# Editing a minibinder against an Acidobacteriota metallo-endopeptidase domain protein

The starting design was a 63-residue minibinder against a lysine-specific metallo-endopeptidase domain-containing protein from Acidobacteriota. All structures and outcomes here were predicted by a model, and none was measured.

Target sequence: MSSTFTLYLKRKGGSQDSAQKAVTLLKTYLPEVIKKATGFSAADAVLVDENASPALLETDVIVYMVRDVSKSVIAKKGGSTAMAEANGNILGLTDLNLKICEVYFDRMYDGSPKELSGACYHEAAHILSNMDNSLHKDQNGFLKDSPDYNGSPTDKNNEFVGKHLGRKLSMNAGL

Starting binder: LKKFRVNFAPEPDGELYNDAESEAIPKDDEYMYLTVKGIKHKFFVHYTIIWRSGIVNLLVEKV

Predicted structure:
Amino acid sequence: MSSTFTLYLKRKGGSQDSAQKAVTLLKTYLPEVIKKATGFSAADAVLVDENASPALLETDVIVYMVRDVSKSVIAKKGGSTAMAEANGNILGLTDLNLKICEVYFDRMYDGSPKELSGACYHEAAHILSNMDNSLHKDQNGFLKDSPDYNGSPTDKNNEFVGKHLGRKLSMNAGL
Amino acid sequence: LKKFRVNFAPEPDGELYNDAESEAIPKDDEYMYLTVKGIKHKFFVHYTIIWRSGIVNLLVEKV
């Protein structure tokens, strides 16, 4: 098998139990994406020890689970902390240049693993597609601007992400 | 020695700094000294991102 796509969830804050359950959900979501991607044979999600730094393949994604948006390093880097704090719909942020994501545990309703896993899927999709706000255009399910994560990613979601991931591998795009 | 791509939080015009030299890769939430534009500064390392290619990106905050 030539390639495994891995999403790494690194917990900087929030519930360990919720993080593990979210990773379990992501293990069910990500194979459906890979079915749509050329050049991948497997997908995985891994909960990373907070003291570990995995070595990422160019196609991998790391998502930092941060306690609260007020502790967002992505927002701080961009000078957007106040805007991110004011917009209650923001459950995560992505930095396309660094190819990293954050998700904000305290914004998950009742610590929901479904919201956590959904936010991880959504933010990772920004990286995998290399799209900022344009990711949300004409999308349903988990790729909407303000998704409802109580379900699962739709087939349309998985096809969109998988097609872009397969294109990225074919073009040899990565770090 | 290891080369680091250094990104600053906050930093409006972010600059890659490839001349940082260290015997060790920092962990998240560690302090380290880096020389940037010829001046030695203390940084708090928020994220250390390691790529299998050998690239290491740091997202840091000046102390």

Residues belong to the binder unless labelled as the target's. Strand 4 lay across the site, with Tyr47 against the target's strands and Ile50 and Arg52 pairing backbones with target loop residue Leu56. Strands 1 and 5 met a target helix, while Asp28 and Asp29 faced target lysines. Each trial edited the reference, the best design so far.

## Trial 1

The edits were p.Asp28Gln, p.Thr48Tyr, p.Ile49Leu and p.Trp51Phe. Asp28 had salt-bridged target Lys10 and Lys12, Thr48 had made little contact, and Ile49 and Trp51 had rested on target Ile100 and Leu56–Glu58/Lys99, respectively. The resulting binder was predicted to grip much less firmly.

Tyr48 and Leu49 added contacts, but neutral Gln28 lost both bridges and Phe51 lost target Lys99, probably the greater cost.

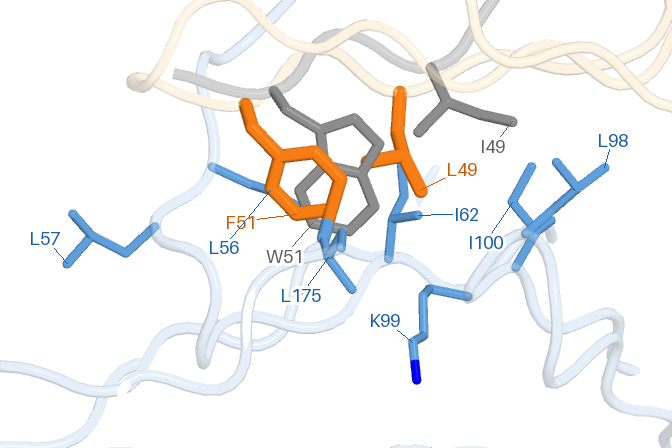
Edits p.Trp51Phe and p.Ile49Leu near target Leu56, Lys99 and Ile100, with old side chains gray, new ones orange and target residues blue. Each close-up shows one of several predicted models, with close polar atoms joined by dashes; only those that persist from model to model count as bonds in the text.

## Trial 2

This trial combined p.Pro10Trp, p.Asp28Thr, p.His46Tyr and p.Ile50Trp. Pro10 had grazed the target helix, Asp28 had bridged the lysines, His46 had touched target Val73, and Ile50 had touched target Ser53 and Ala55. For predicted binding, the set was detrimental.

Trp50 kept its backbone pairing but left target Ala55. Uncharged Thr28 formed no salt bridges, a likely contributor.

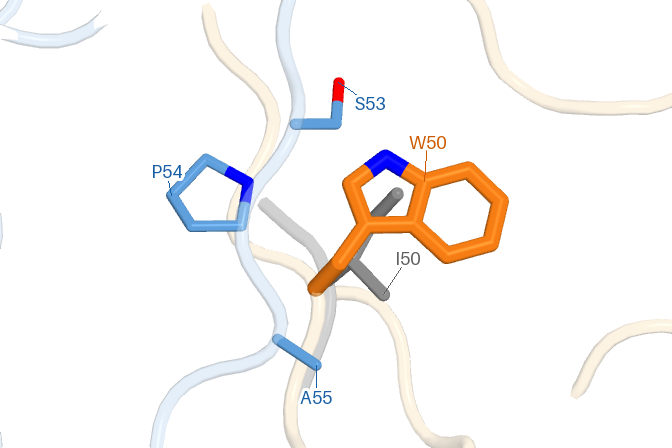
Edit p.Ile50Trp beside target Ser53, Pro54 and Ala55.

## Trial 3

Next came p.Asn7Lys, p.Tyr47Leu, p.Ser53Glu and p.Glu61Met. Asn7 had touched target Lys77 and Leu98, Tyr47 had hydrogen-bonded to target Glu102, loop residue Ser53 had skimmed target Glu58, and Glu61 had bridged target Lys76. The computed verdict was a large loss.

The binder shifted, Leu47 retained only target Tyr64, and Met61 lost the bridge. Removing a ring and a charge pair together may have unseated it.

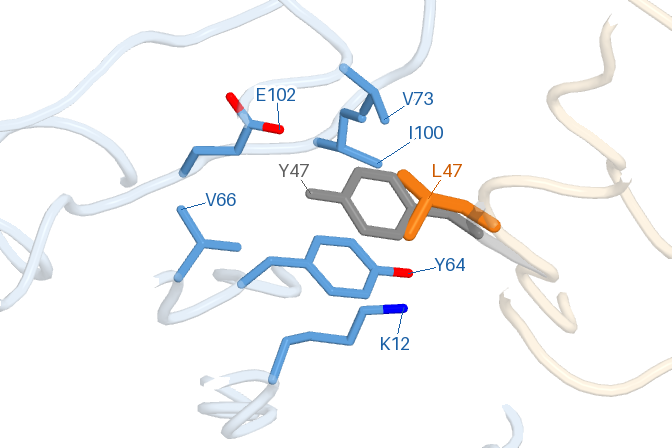
Edit p.Tyr47Leu among target Tyr64, Val73, Ile100 and Glu102.

## Trial 4

Two loop edits followed, p.Glu15Leu and p.Asp28Glu. Glu15 had made no lasting contact, whereas Asp28 had paired with target Lys10 and Lys12. This binder was predicted to bind more tightly and became the reference.

Glu28 kept both bridges, Leu15 stayed off the target, and His46 gained a backbone hydrogen bond with target Lys12. The longer acid may have eased the fit, but neither edit was tested alone.

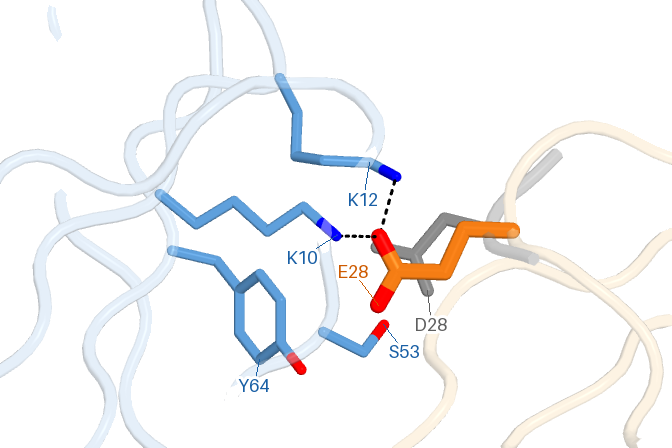
Edit p.Asp28Glu facing target Lys10 and Lys12.

## Trial 5

The edits were p.Glu28Asp, p.His46Gln, p.Tyr47Trp and p.Asn57Tyr. Glu28 and His46 had engaged target Lys12, Tyr47 had bonded to target Glu102, and Asn57 had touched target Leu98. The modelled grip was far weaker.

Asp28 preserved the bridges, but Gln46 lost its hydrogen bond. Trp47 reached target Val66 while leaving Lys12, Ile100 and Glu102, suggesting that the larger ring fitted poorly.

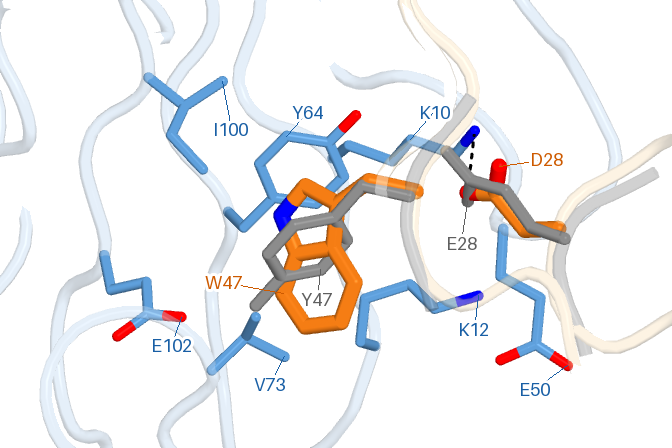
Edits p.Tyr47Trp and p.Glu28Asp near target Lys10, Lys12, Tyr64 and Glu102.

## Trial 6

Here p.Ala9Val joined p.Tyr47Phe, p.Thr48Asp and p.Trp51Tyr. Ala9 had nestled against target Lys76 and Lys77, Tyr47 and Thr48 had hydrogen-bonded to target Glu102 and Ser53, respectively, and Trp51 had covered the target loop. The combination was strongly detrimental to predicted binding.

Val9 kept its contacts, but both hydrogen bonds vanished and Tyr51 lost target Leu57 and Lys99. A new bridge from Glu11 to target Lys77 apparently could not compensate.

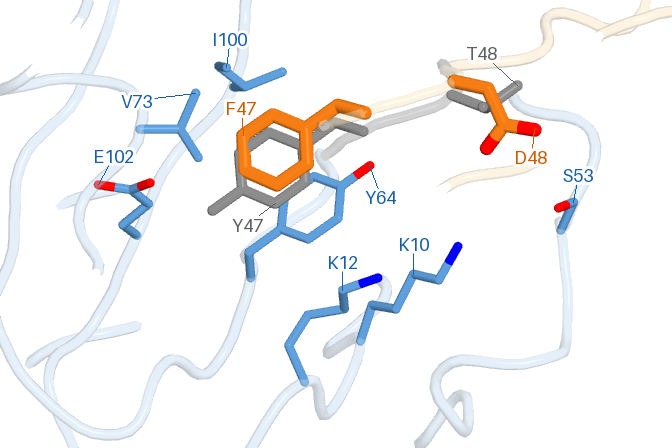
Edits p.Tyr47Phe and p.Thr48Asp near target Ser53, Tyr64 and Glu102.

## Trial 7

This trial made p.Phe8Gly, p.Glu28Lys, p.Trp51Tyr and p.Asn57Phe. Phe8 had brushed target Lys77, Glu28 had bridged the lysines, Trp51 had covered the target loop, and Asn57 had touched target Leu98. The prediction was a heavy loss.

The model could not place the binder reliably, so its contacts were unknown. Lys28 might have repelled the target lysines, and Gly8 might have loosened strand 1.

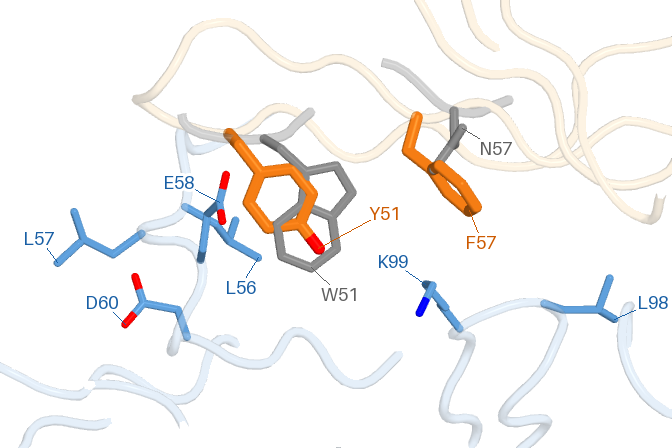
Edits p.Trp51Tyr and p.Asn57Phe with target Leu56, Leu57, Leu98 and Lys99.

## Trial 8

The set comprised p.Ala9Gly, p.Glu28Asp, p.His46Leu and p.Tyr47Arg. Ala9 had met the target helix, while Glu28, His46 and Tyr47 had all contacted target Lys12. The binder was expected to bind far more loosely.

Arg47 lost target Glu102 and brought positive charge near target Lys12, probably causing repulsion. Gly9 scarcely reached the helix, and Leu46 lost the backbone bond.

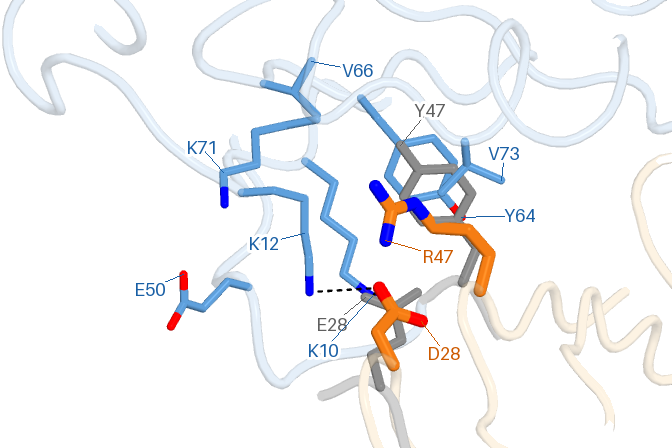
Edits p.Tyr47Arg and p.Glu28Asp near target Lys10, Lys12 and Tyr64.

## Trial 9

The pair was p.Ala9Ser and p.Glu28Asp. Ala9 had sat against target Lys76 and Lys77, and Glu28 had bridged target Lys10 and Lys12. The edits yielded a much weaker predicted grip.

Ser9 hydrogen-bonded to the target helix backbone but left Lys76, and His46, Asn57 and Leu59 each lost a contact. Since Asp28 kept its bridges, the polar serine seemed the likelier culprit.

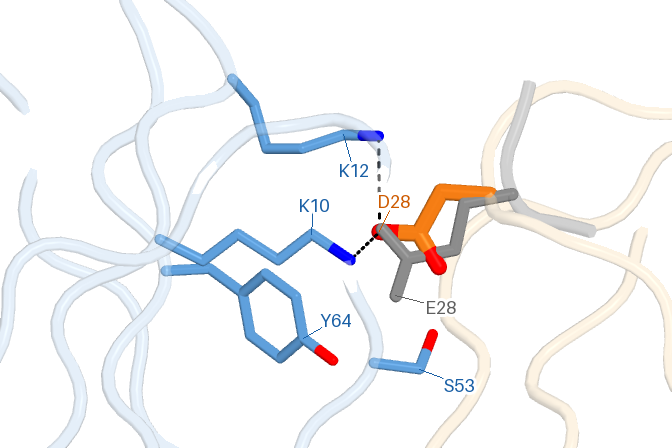
Edit p.Glu28Asp beside target Lys10 and Lys12.

## Trial 10

Both p.Ile50Thr and p.Trp51Val lay in strand 4. Ile50 had touched target Ser53 and Ala55, and Trp51 had spanned target Leu56, Leu57, Glu58 and Lys99. For modelled binding, they were detrimental.

Thr50 kept the backbone pairing but left target Ser53, and Val51 only grazed target Leu56. The smaller side chains probably buried too little surface.

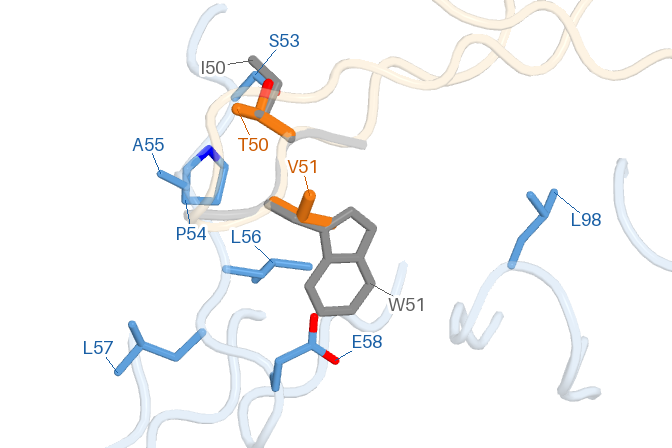
Edits p.Ile50Thr and p.Trp51Val along target Ser53 to Glu58.

## Trial 11

This trial paired p.Ala9Ser with p.Leu59Asn. Ala9 had touched target Lys76 and Lys77, and Leu59, in strand 5, had rested on target Val73, Lys77 and Leu98. The computed result was a large loss.

Ser9 kept only target Lys77, and Asn59 made glancing contacts. Polar groups appeared ill suited to this patch of aliphatic side chains and lysine stems.

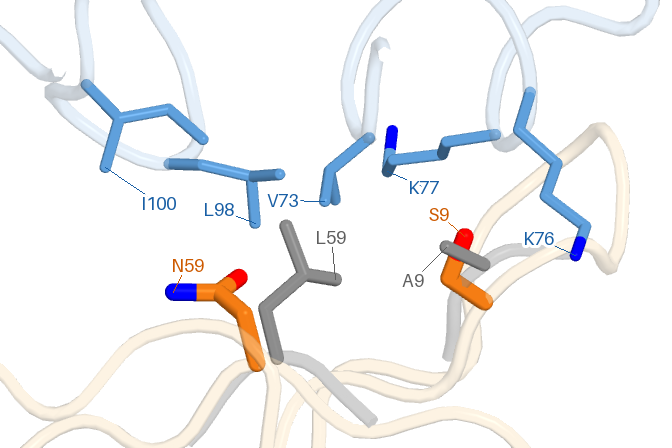
Edits p.Ala9Ser and p.Leu59Asn near target Val73, Lys76, Lys77 and Leu98.

## Trial 12

The edits were p.Pro12Val, p.Asn18Gln, p.Glu28Asp and p.Ser53Lys. Pro12 and Asn18 had made no lasting contact, Glu28 had bridged the lysines, and Ser53 had skimmed target Glu58. The binder was predicted to bind more tightly and became the reference.

Val12 and Gln18 stayed off the target, and Asp28 kept both bridges. Lys53 formed a new one with target Glu58, a plausible but unisolated cause of the gain.

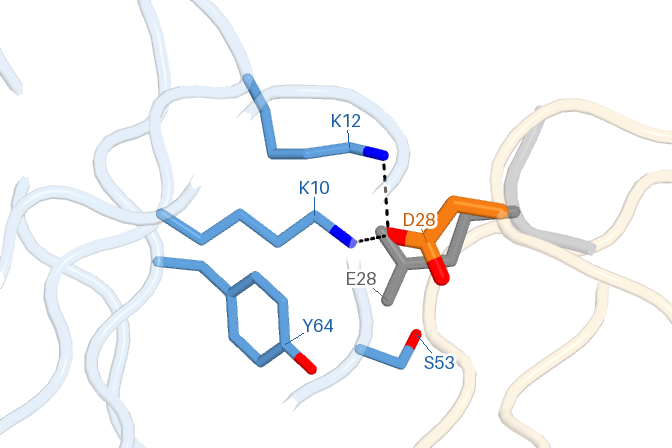
Edit p.Glu28Asp with target Lys10, Lys12 and Tyr64.

## Trial 13

Next were p.Asp28Gly, p.Thr48Leu, p.Ile49Thr and p.Ile50Leu. Asp28 had bridged the lysines, Thr48 and Ile50 had contacted target Ser53, and Ile49 had touched target Ile100. The modelled grip was much less firm.

Gly28 lost contact, Leu48 bonded to target Tyr64 instead, Thr49 kept target Ile100, and Leu50 touched only target Leu56. The Lys53 bridge also broke, so lost charge pairs probably contributed.

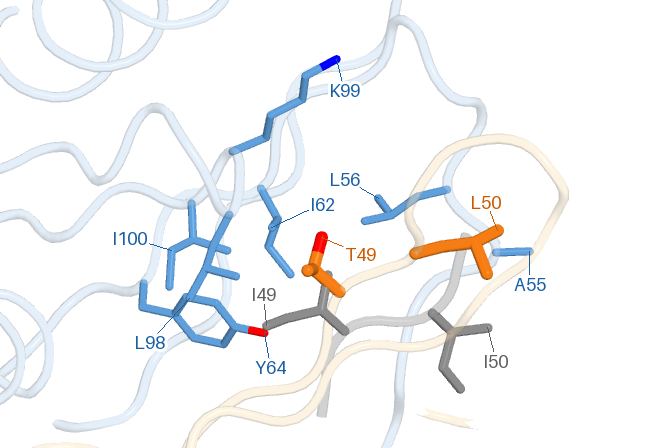
Edits p.Ile50Leu and p.Ile49Thr near target Ala55, Leu56 and Ile100.

## Trial 14

This trial combined p.Ala9Arg, p.Asp29Gln, p.Ile49Tyr and p.Arg52Tyr. Ala9 had met the target helix, Asp29 had bridged target Lys12, Ile49 had touched target Ile100, and Arg52 had bonded to the target Ala55 backbone. They were highly detrimental to predicted binding.

Arg9 left the helix lysines to bridge target Asp95. That apparently did not offset losing the Asp29 and Lys53 bridges and the bond to target Ala55.

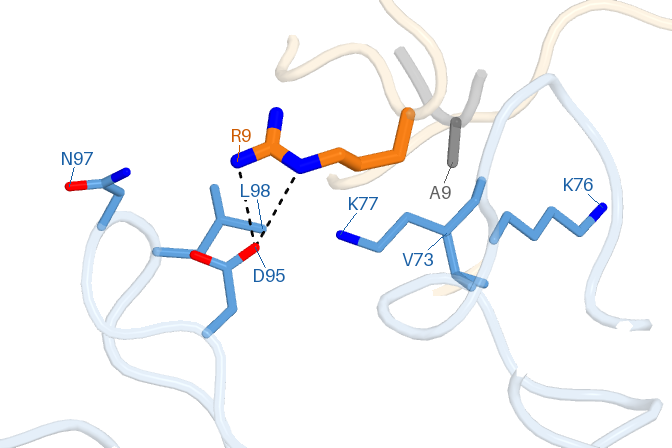
Edit p.Ala9Arg near target Lys76, Lys77 and Asp95.

## Trial 15

The edits were p.Tyr47Phe, p.Ile50Leu, p.Leu59Ala and p.Glu61Asp. Tyr47 had bonded to target Glu102, Ile50 had lined the target loop, and Leu59 and Glu61 had met the target helix. The predicted verdict was a loss.

Phe47 kept its packing and Asp61 its bridge, perhaps limiting the damage. However, the hydroxyl's bond was gone, Leu50 left target Ala55, and Ala59 scarcely reached the target.

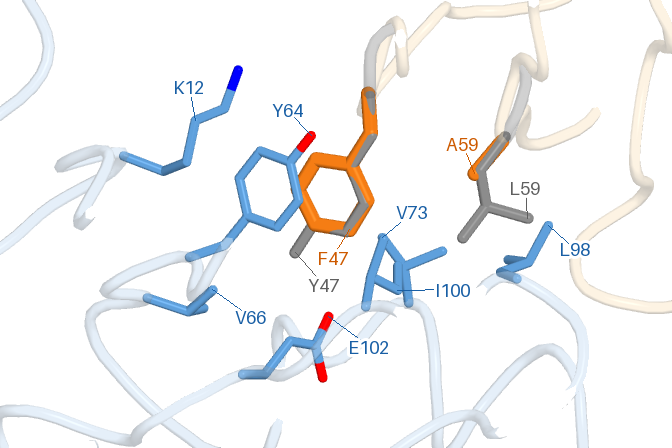
Edits p.Tyr47Phe and p.Leu59Ala near target Val73, Leu98 and Glu102.

## Trial 16

In strand 1, p.Asn7Leu, p.Phe8Tyr and p.Ala9Pro accompanied strand 4's p.Tyr47Leu. Asn7 had touched target Leu98, Phe8 and Ala9 had faced target Lys77, and Tyr47 had reached target Ile100 and Glu102. Binding was computed to be far looser.

Leu7 kept its contact, but Tyr8 and Pro9 made none that lasted, perhaps because proline distorted the strand. Leu47 fell short of target Ile100 and Glu102.

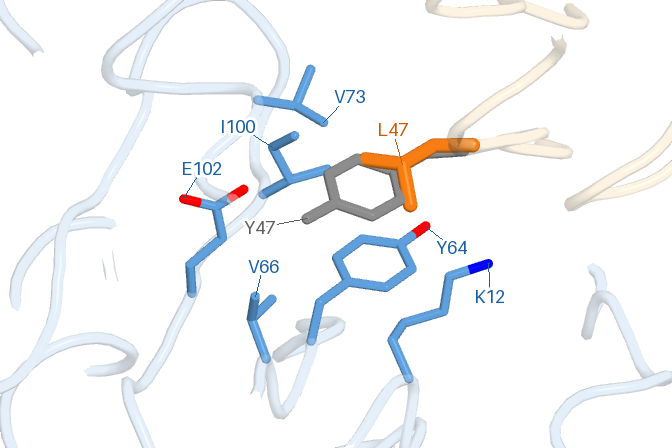
Edit p.Tyr47Leu with target Tyr64, Val73, Ile100 and Glu102.

## Trial 17

The pair was p.Tyr47Trp and p.Arg52Leu. Tyr47 had hydrogen-bonded to target Glu102, and Arg52 to the target Ala55 backbone. The resulting binder was expected to grip far less firmly.

Both bonds disappeared, as did the Lys53 bridge and His46's backbone bond. Trp47 again traded target Ile100 and Glu102 for Val66, suggesting that bulk could not replace a well-placed hydroxyl.

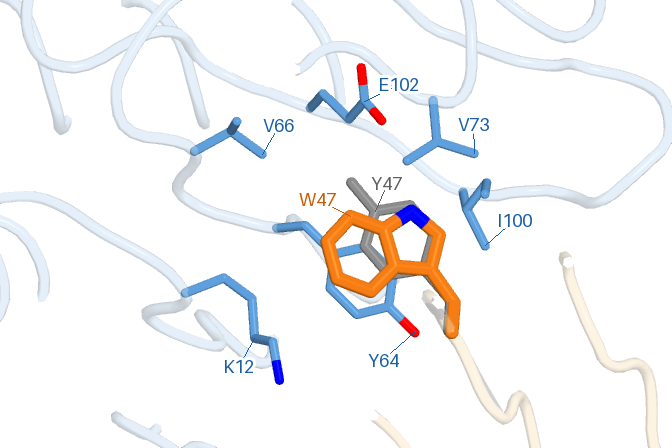
Edit p.Tyr47Trp near target Val66, Ile100 and Glu102.

## Trial 18

The edits were p.His46Tyr, p.Lys53Gln, p.Asn57Ser and p.Glu61Tyr. His46 had bonded to target Lys12, Asn57 had touched target Leu98, and Lys53 and Glu61 had bridged target Glu58 and Lys76, respectively. For predicted binding, the set was detrimental.

Tyr46 kept only target Val73, and Ser57 lost contact. Neutralizing positions 53 and 61 removed two salt bridges, probably accounting for part of the decline.

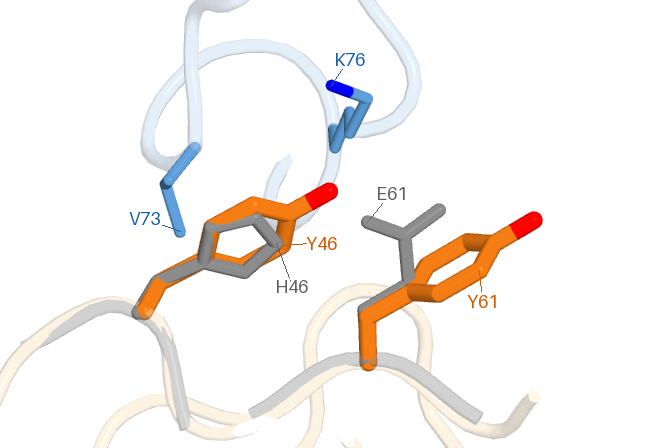
Edits p.His46Tyr and p.Glu61Tyr beside target Val73 and Lys76.

## The best design and what the target wants

The best design came from trial 12 and carried p.Pro12Val, p.Glu15Leu, p.Asn18Gln and p.Ser53Lys, with Asp28 restored. It was predicted to bind far better than the start, with a confidently modelled interface.

Final binder: LKKFRVNFAPEVDGLLYQDAESEAIPKDDEYMYLTVKGIKHKFFVHYTIIWRKGIVNLLVEKV

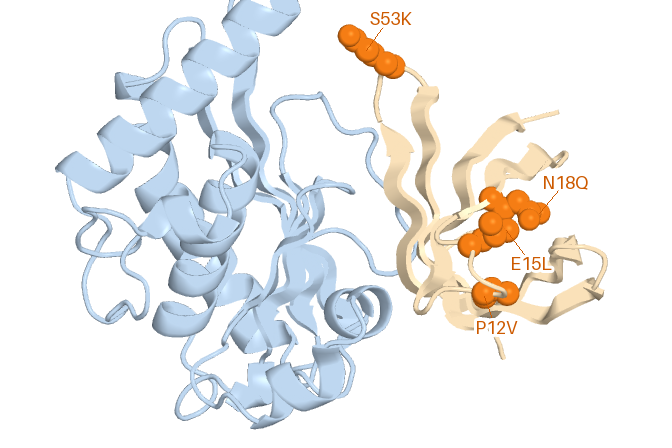
The final complex, with the target pale blue, the binder pale orange and side chains differing from the start as orange spheres.

Because edits always came in groups, single-position preferences remained inferences. The predictions favored an intact strand 4: Tyr47 packing against the target and bonding to its Glu102, Ile49 on target Ile100, and Ile50 and broad Trp51 along the target loop, with Arg52 bonding to that loop's backbone. Small, nonpolar Ala9 and hydrophobic Leu59 suited the target helix.

Around that core, the predictions favored complementary charges: Asp or Glu at 28 for target Lys10 and Lys12, Asp29 for target Lys12, an acid at 61 for target Lys76, and Lys53 for target Glu58. They disfavored replacing Tyr47 or Ala9, shrinking Trp51 or Leu59, neutralizing those charges, and placing positive charge near target Lys12.